# Side-chain replacements in a nanobody against a DUF4406 protein

The target is a DUF4406 domain-containing protein from Alicyclobacillus.

Target sequence: MKCIYLSGPMTGLPHGNRPAFLEAAQSLRARGFRVINPAEYGSPEDDWYAAMRRDIRMLMDADAVVTLPGWERSRGARLEVYVACQLNMPVYTLTACLRAAEEDLAKAPAIQLSLEL

Starting nanobody, numbered sequentially rather than by an antibody scheme: DVQLVESGGGLVQPGGSLRLSCVASGFTFSSYDMGWVRQAPGKGLEWVSDILTFGFIVYADSVKGRFAISRDNAKNTLYLQMNRLKPEDTAVYYCARHSDGPGDDVLEDIDIAGQGTQVTVSS

Predicted complex (target, then binder):
Amino acid sequence: MKCIYLSGPMTGLPHGNRPAFLEAAQSLRARGFRVINPAEYGSPEDDWYAAMRRDIRMLMDADAVVTLPGWERSRGARLEVYVACQLNMPVYTLTACLRAAEEDLAKAPAIQLSLEL
Amino acid sequence: DVQLVESGGGLVQPGGSLRLSCVASGFTFSSYDMGWVRQAPGKGLEWVSDILTFGFIVYADSVKGRFAISRDNAKNTLYLQMNRLKPEDTAVYYCARHSDGPGDDVLEDIDIAGQGTQVTVSS
């Protein structure tokens, strides 16, 4: 069973974007994935740096990252995706992941990152 | 005396290409995440793309696959190659420097922007 970490924007969105995280987690769990959903842990009042340390620790327990819409504008989500890519963890969009069965996830298109040297 | 100066805008037909440049001065260019934002007529500011100090590059969904951001730290210059332009890309394009602001949304951490360069995509 693949374990997926959800990455996406929270701060500045209605209800901390928790409904989007919860819906995504429910959909993925219904398809047989184990999901680490950072929106289920911590408080909106947590220090951003402390929350990120907790979230990065949880990220290390996952096999892959699934991104919610808008992650590209989120400092926290960008950091999570960057770490995942540097550690050779696959990163998928939510849409791509939901279309794939768990057994076929390795064949789903993954997010490609570019580095400038 | 921190300054960002954009150039390269103009009028272009749908499907055409433009290359925007942004020359930076008055700060250590290589130490900052840089990007492009745009403002269409009567609209709010829209994030387009960022390039981070270690070369991590992200794009808005609306431009992914068509636009390419790059930087030349030796020349203090940021670029945006825009291909397969659409009328919806019509906007004033601003070069932006990011700071480490308290918010998670990167539009909120822009501390300096240039004067902008007009891009018009029309038949």

Every structure and binding outcome here is a computational prediction, and none comes from an experiment.

## p.Ile57Leu

What verdict would you give p.Ile57Leu for predicted binding?

Result: Neutral; predicted binding is flat. Leucine keeps isoleucine's contact with target Ser114 and also reaches Glu116, to no evident benefit. The starting design remains the current lead.

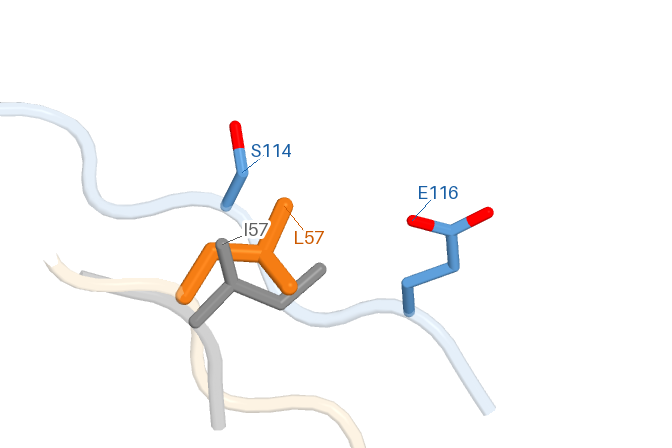
Replacement p.Ile57Leu, with the old side chain gray, the new one orange, and target Ser114 and Glu116 blue. The close-ups each come from a single predicted structure, whose polar contacts are dashed; only those that persist from model to model count as bonds in the text.

## p.Ile57Leu, p.Pro102Glu and p.Val106Tyr

Can you identify the impact of p.Ile57Leu, p.Pro102Glu and p.Val106Tyr together?

Result: Predicted binding strength decreases sharply. In the current lead, binder Val106 lies against target Arg73, Arg75 and Arg78 and shares a backbone hydrogen bond with Arg73. Tyrosine may be too bulky there, but this candidate cannot be placed reliably on the target and does not isolate that replacement.

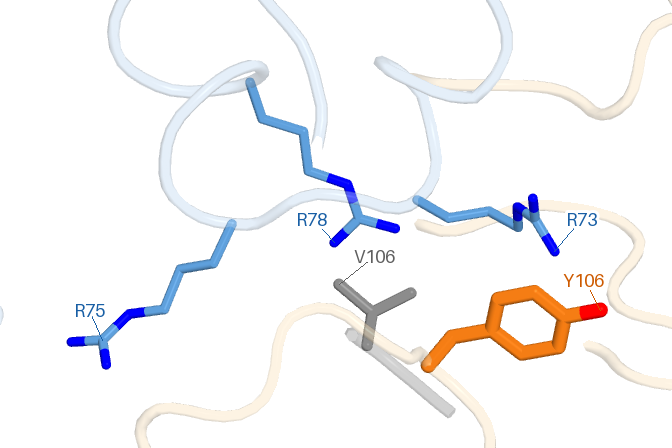
Replacement p.Val106Tyr with target Arg73, Arg75 and Arg78.

## p.Pro102Glu

If you introduce p.Pro102Glu alone, does predicted binding go down?

Result: No, it is predicted to hold steady. Proline and glutamate both only graze target Arg75, while binder Val58 loses contact with target Glu72. With two of the previous three replacements neutral individually, suspicion falls on p.Val106Tyr.

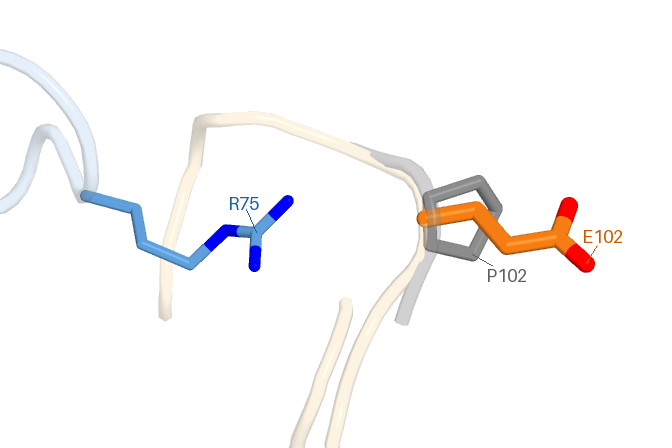
Replacement p.Pro102Glu with target Arg75.

## p.Phe56Ile, p.Asp104Gly and p.Asp105Glu

Claim: a candidate with p.Phe56Ile, p.Asp104Gly and p.Asp105Glu roughly matches the current lead in predicted binding. True or false?

Result: False; it is predicted to bind far worse, with no dependable bound structure. Binder Asp104 normally hydrogen-bonds to target Ser74 and the backbone of Arg75 and Gly76, at the start of a helix, where a negative charge is often welcome. Glycine removes that charge. However, binder Phe56's hydrophobic contacts and Asp105's salt bridge to target Arg73 are also at stake.

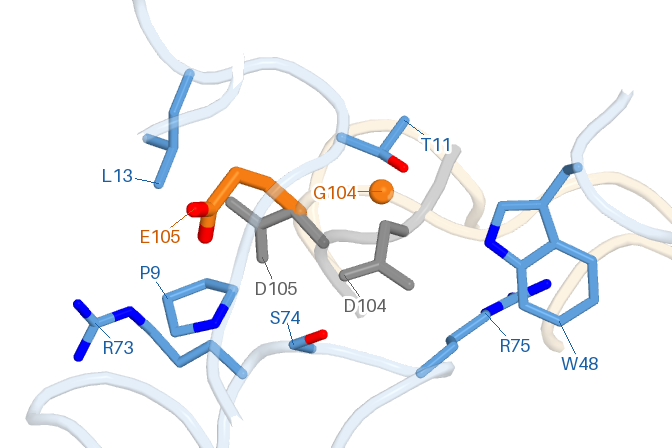
Replacements p.Asp104Gly and p.Asp105Glu with target residues including Thr11, Arg73, Ser74 and Arg75.

## p.Gly55Arg

What's the binding verdict on p.Gly55Arg?

Result: Indifferent: no real change is predicted. Glycine skims target Ser114, Leu115 and Glu116, whereas arginine rests against Glu116. Despite their opposite charges, no salt bridge appears.

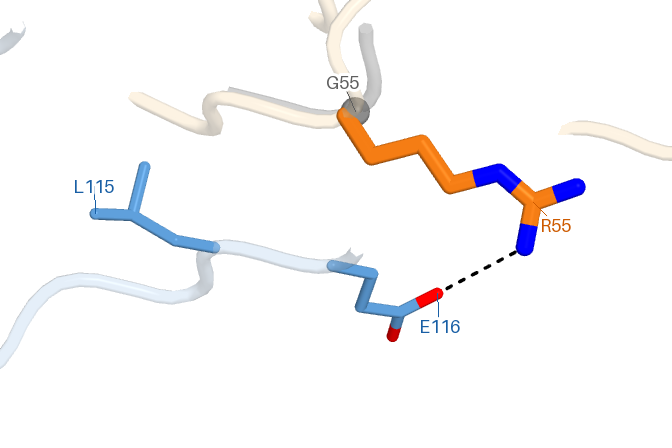
Replacement p.Gly55Arg with target Leu115 and Glu116.

## p.Val106Asp

What verdict would you give p.Val106Asp?

Result: Unfavourable; predicted binding goes down steeply. Aspartate might seem a natural partner for target Arg73, Arg75 and Arg78, yet the candidate finds no convincing placement. Arginines also have long hydrocarbon stems, which probably suit a compact nonpolar neighbour such as valine.

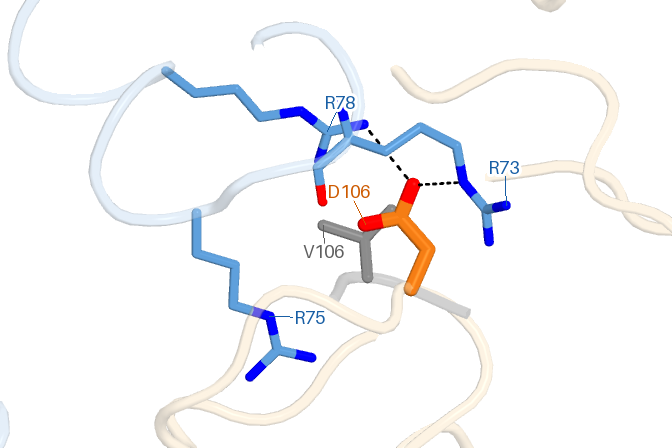
Replacement p.Val106Asp with target Arg73, Arg75 and Arg78.

## p.Gly55Ser, p.Phe56Leu and p.Gly101Tyr

What impact do p.Gly55Ser, p.Phe56Leu and p.Gly101Tyr have together?

Result: Computed binding strength decreases. In the current lead, binder Gly55 makes only faint contacts, Phe56 meets target Trp71, Arg78, Tyr82 and Leu113, and binder Gly101 hydrogen-bonds through its backbone to target Arg75. The new contacts are too uncertain to show which replacement is responsible.

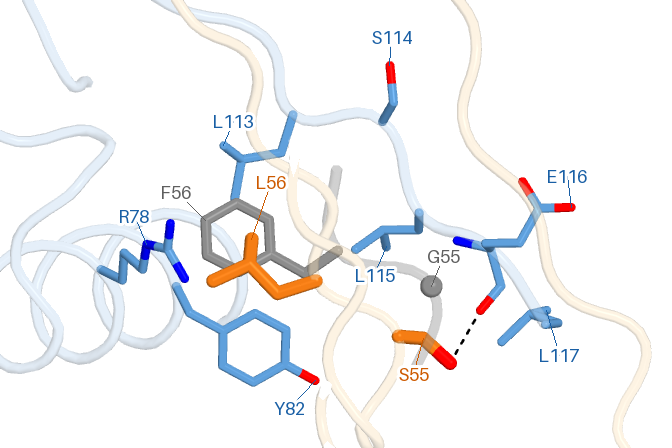
Replacements p.Phe56Leu and p.Gly55Ser with target Arg78, Tyr82 and Leu113 through Leu117.

## p.Val106Phe

So if you introduce p.Val106Phe, does predicted binding go down?

Result: Yes, it is predicted to drop a long way. No reliable arrangement replaces valine's fit against the three target arginines. Phenylalanine is also nonpolar, which suggests that size and shape matter here too.

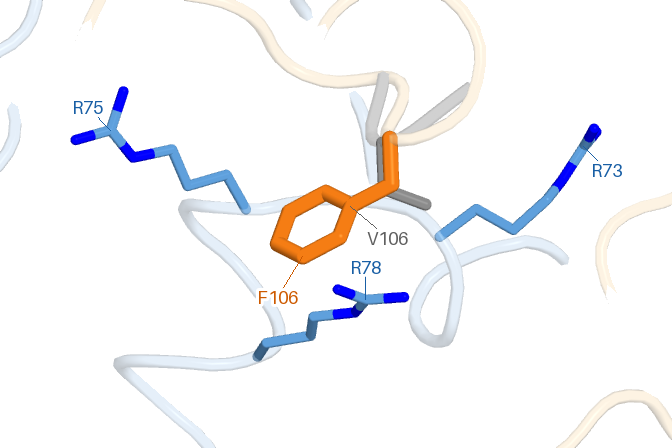
Replacement p.Val106Phe with target Arg73, Arg75 and Arg78.

## p.Phe56Trp, p.Pro102Met and p.Asp104Tyr

Claim: combining p.Phe56Trp, p.Pro102Met and p.Asp104Tyr leaves modelled binding about the same. True or false?

Result: False; modelled binding is much weaker, and the complex is poorly defined. Binder Pro102 hardly engages the target, but Phe56 and Asp104 are closely involved, and both give way to larger residues. Crowding or loss of aspartate's hydrogen bonds could be the cause.

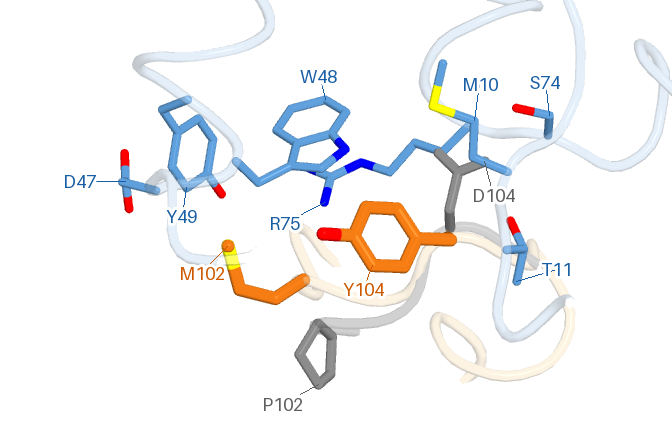
Replacements p.Asp104Tyr and p.Pro102Met with target residues including Thr11, Trp48, Tyr49, Ser74 and Arg75.

## p.Phe56Lys

What's the binding verdict on p.Phe56Lys?

Result: Unfavourable: far weaker predicted binding, with no trustworthy placement. Lysine would bring a positive charge among target Trp71, Tyr82 and Leu113 and next to Arg78, surroundings likely to prefer the uncharged ring.

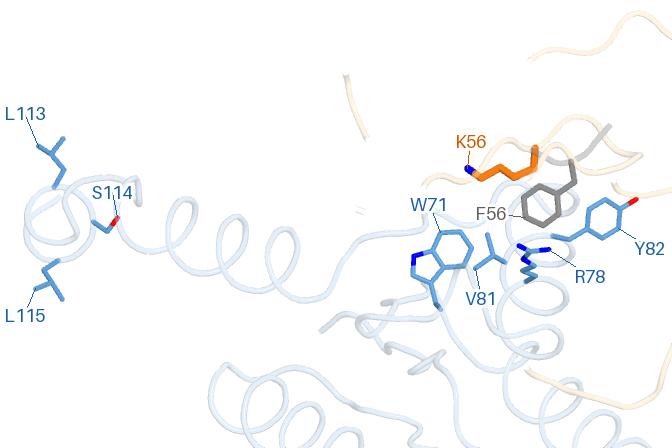
Replacement p.Phe56Lys with target residues including Trp71, Arg78, Tyr82 and Leu113.

## p.Phe54Tyr, p.Gly55Trp and p.Ile57Thr

How would you judge p.Phe54Tyr, p.Gly55Trp and p.Ile57Thr together?

Result: Neutral; computed binding is flat. Binder Tyr54 settles against target Tyr82, and binder Trp55 against target Glu116 and Leu117, where their predecessors made only glancing contacts. Meanwhile, threonine loosens the contact with target Ser114, and binder Val58 leaves target Glu72. Gains and losses may cancel, or these positions may simply be tolerant.

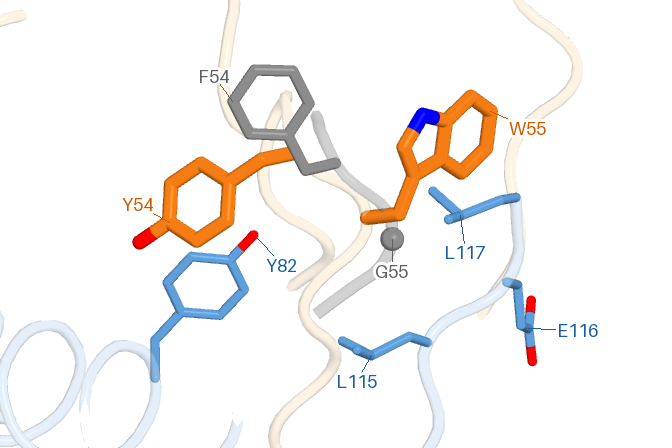
Replacements p.Gly55Trp and p.Phe54Tyr with target Tyr82, Leu115, Glu116 and Leu117.

## p.Val106Trp

Can you identify the impact of p.Val106Trp?

Result: Predicted binding strength decreases. The candidate has no well-defined position on the target. As with the other aromatics, the space valine occupies beside target Arg73, Arg75 and Arg78 seems ill suited to a ring.

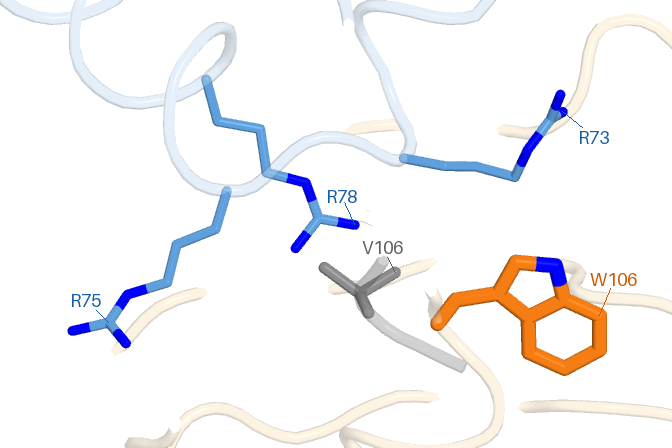
Replacement p.Val106Trp with target Arg73, Arg75 and Arg78.

## p.Ser31Lys, p.Phe54Asn and p.Val58Ile

If you introduce p.Ser31Lys, p.Phe54Asn and p.Val58Ile, does modelled binding go down?

Result: No, modelled binding holds steady. Binder position 31 has no lasting target contact either way. Asparagine sits more firmly against target Tyr82 than phenylalanine does, and isoleucine trades valine's contact with target Trp71 for Arg78 while keeping Glu72.

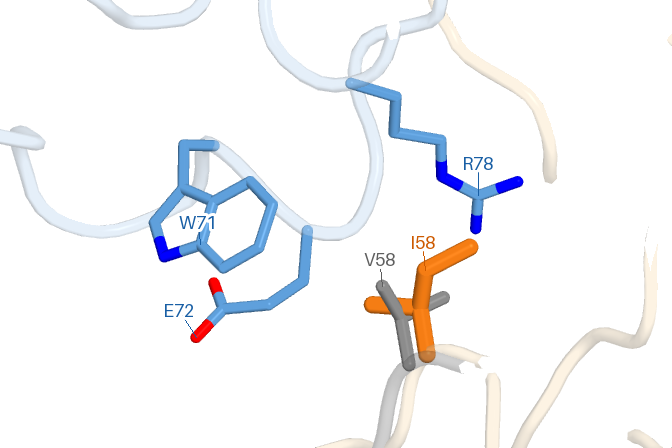
Replacement p.Val58Ile with target Trp71, Glu72 and Arg78.

## p.Phe56Ile

Claim: the p.Phe56Ile candidate and the current lead are predicted to bind about equally. True or false?

Result: False; the candidate is predicted to bind worse. Of phenylalanine's target partners, Trp71, Arg78, Tyr82 and Leu113, isoleucine retains only Tyr82. It is hydrophobic, but its shorter, branched shape probably cannot span the patch.

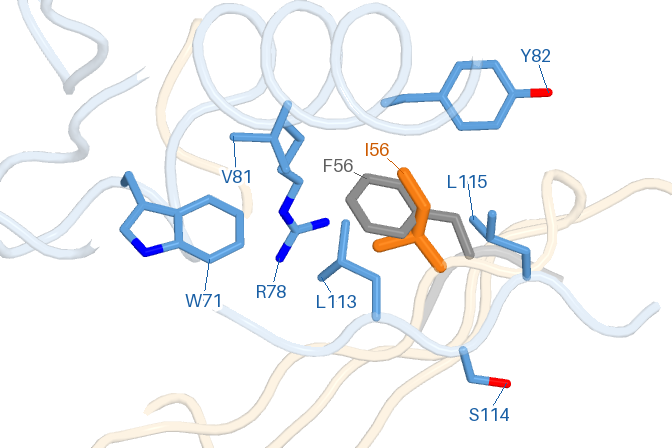
Replacement p.Phe56Ile with target residues including Trp71, Arg78, Tyr82 and Leu113.

## p.Phe56Met

What's the binding verdict on p.Phe56Met?

Result: Favourable: stronger predicted binding. Methionine keeps target Trp71, Arg78, Tyr82 and Leu113 and adds Leu115, although binder Val58 loses target Glu72. A flexible, unbranched and uncharged chain may follow this surface better than a rigid ring. This candidate replaces the starting design as the current lead.

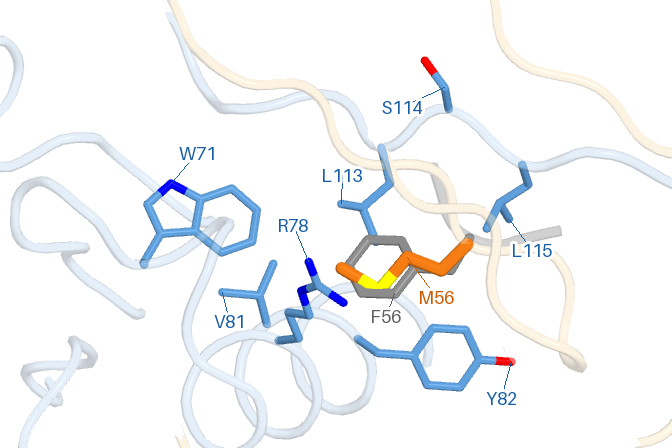
Replacement p.Phe56Met with target residues including Trp71, Arg78, Tyr82, Leu113 and Leu115.

## p.Gly55Ile

What verdict would you give p.Gly55Ile?

Result: Unfavourable; predicted binding goes down. In the current lead, binder Gly55 forms a backbone-to-backbone hydrogen bond with target Glu116. Isoleucine gives this up and touches target Leu115, and added contacts from binder Val58 and Lys64 to target Glu72 do not compensate. Since arginine and tryptophan are tolerated alongside binder Phe56, the cause may be branching near the backbone, or the new Met56 setting, rather than bulk alone.

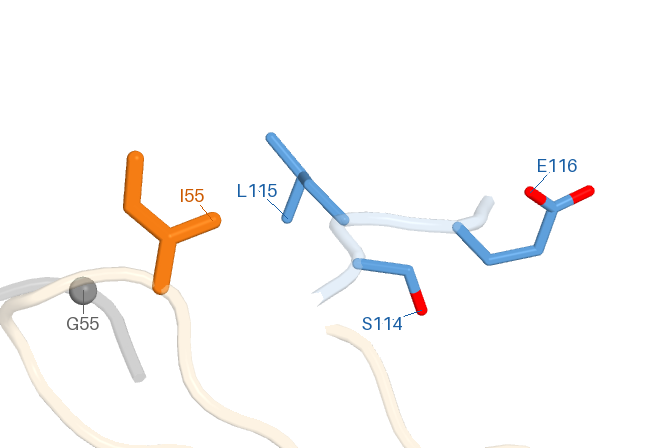
Replacement p.Gly55Ile with target Ser114, Leu115 and Glu116.

## p.Phe54Asn, p.Ile57Leu and p.Gly103Ile

What is the combined impact of p.Phe54Asn, p.Ile57Leu and p.Gly103Ile?

Result: Computed binding strength increases. Asparagine keeps the contact with target Tyr82, leucine keeps the backbone hydrogen bond with target Ser114 while reaching Glu116, and isoleucine preserves glycine's backbone bond to target Arg75. Elsewhere, binder Leu52 meets target Arg78, and binder Asp109 gains a salt bridge with target Arg75. No single replacement can take the credit, and all three join Met56 in the current lead.

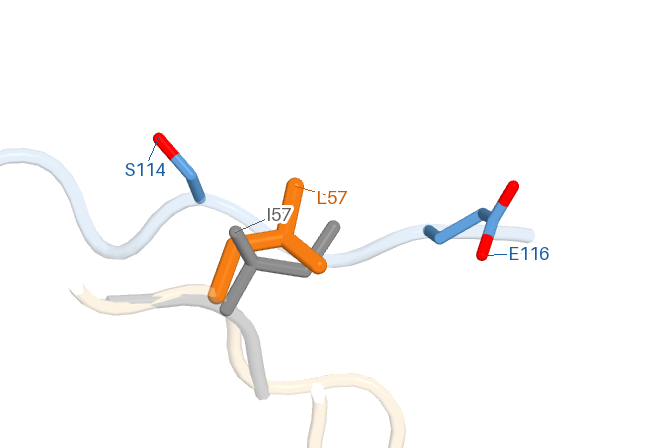
Replacement p.Ile57Leu with target Ser114 and Glu116.

## p.Met56Phe, p.Leu57Ile and p.Val58Ile

So if you introduce p.Met56Phe, p.Leu57Ile and p.Val58Ile, does predicted binding go down?

Result: Yes, a large drop is predicted. Binder position 57 keeps its contacts, but position 56 loses target Trp71 and Val81 while gaining Leu115. Binder position 58 shifts from target Trp71 to Glu72 and Arg78, and binder Leu52 loses target Arg78. Leaving Trp71 from both positions plausibly hurts, though the effects cannot be separated. The current lead stands.

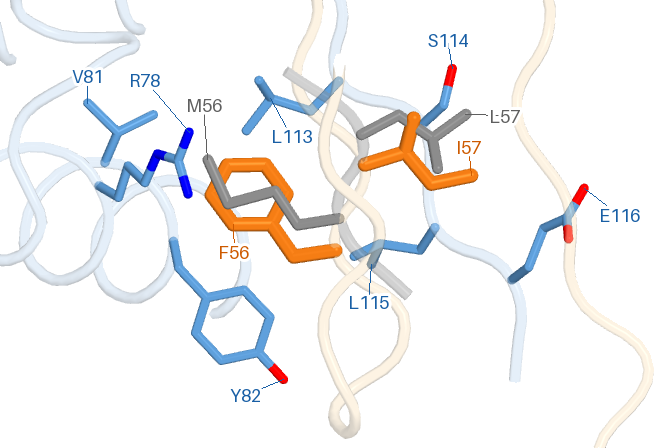
Replacements p.Met56Phe and p.Leu57Ile with target Arg78, Val81, Tyr82 and Leu113 through Glu116.

## p.Asp109Ser

Claim: the p.Asp109Ser candidate and the current lead have about equal predicted binding. True or false?

Result: False; the candidate is predicted to bind better. Serine gives up aspartate's salt bridge and only brushes target Arg75, while binder Val58 gains contacts with target Glu72 and Arg78. The interface may settle differently, but the local contacts do not explain the gain. The replacement is kept.

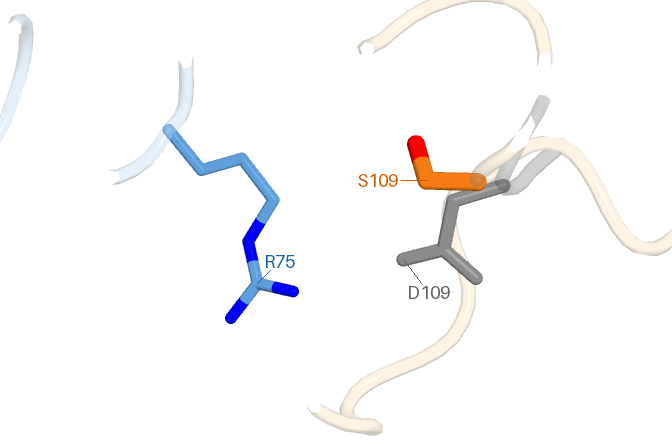
Replacement p.Asp109Ser with target Arg75.

## The final design

The best design carries p.Phe54Asn, p.Phe56Met, p.Ile57Leu, p.Gly103Ile and p.Asp109Ser. It is predicted to bind far better than the starting nanobody, with a confidently modelled interface.

Final sequence: DVQLVESGGGLVQPGGSLRLSCVASGFTFSSYDMGWVRQAPGKGLEWVSDILTNGMLVYADSVKGRFAISRDNAKNTLYLQMNRLKPEDTAVYYCARHSDGPIDDVLESIDIAGQGTQVTVSS

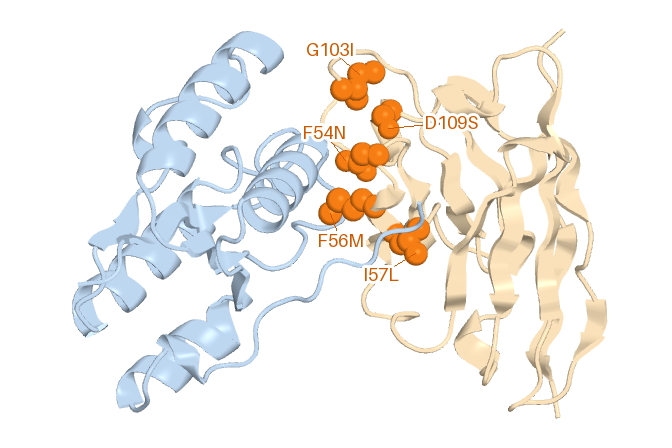
The final complex, with the target pale blue, the binder pale orange, and side chains that differ from the start as orange spheres.

## What this target wants from a binder

The predictions favour methionine at binder position 56, against target Trp71, Arg78, Val81, Tyr82 and Leu113. They also favour compact, nonpolar valine at binder position 106, beside target Arg73 and Arg78. Binder Asp104 looks worth keeping for its hydrogen bonds around target Ser74 to Gly76, although it is only replaced in combinations.

Backbone hydrogen bonds join binder Gly55 and Leu57 to target Glu116 and Ser114, respectively. Salt bridges from binder Asp50 to target Arg78 and binder Lys64 to target Glu72 appear in both the starting and final designs, but go untested. Binder positions 54, 57 and 102 accept some variety, and position 109 does better with serine than aspartate.

The predictions argue against aromatics or aspartate at binder position 106, lysine or isoleucine at 56, and isoleucine at 55 next to Met56. Overall, they favour well-fitted nonpolar side chains and preserved backbone hydrogen bonds over adding a charge merely because an opposite one lies nearby.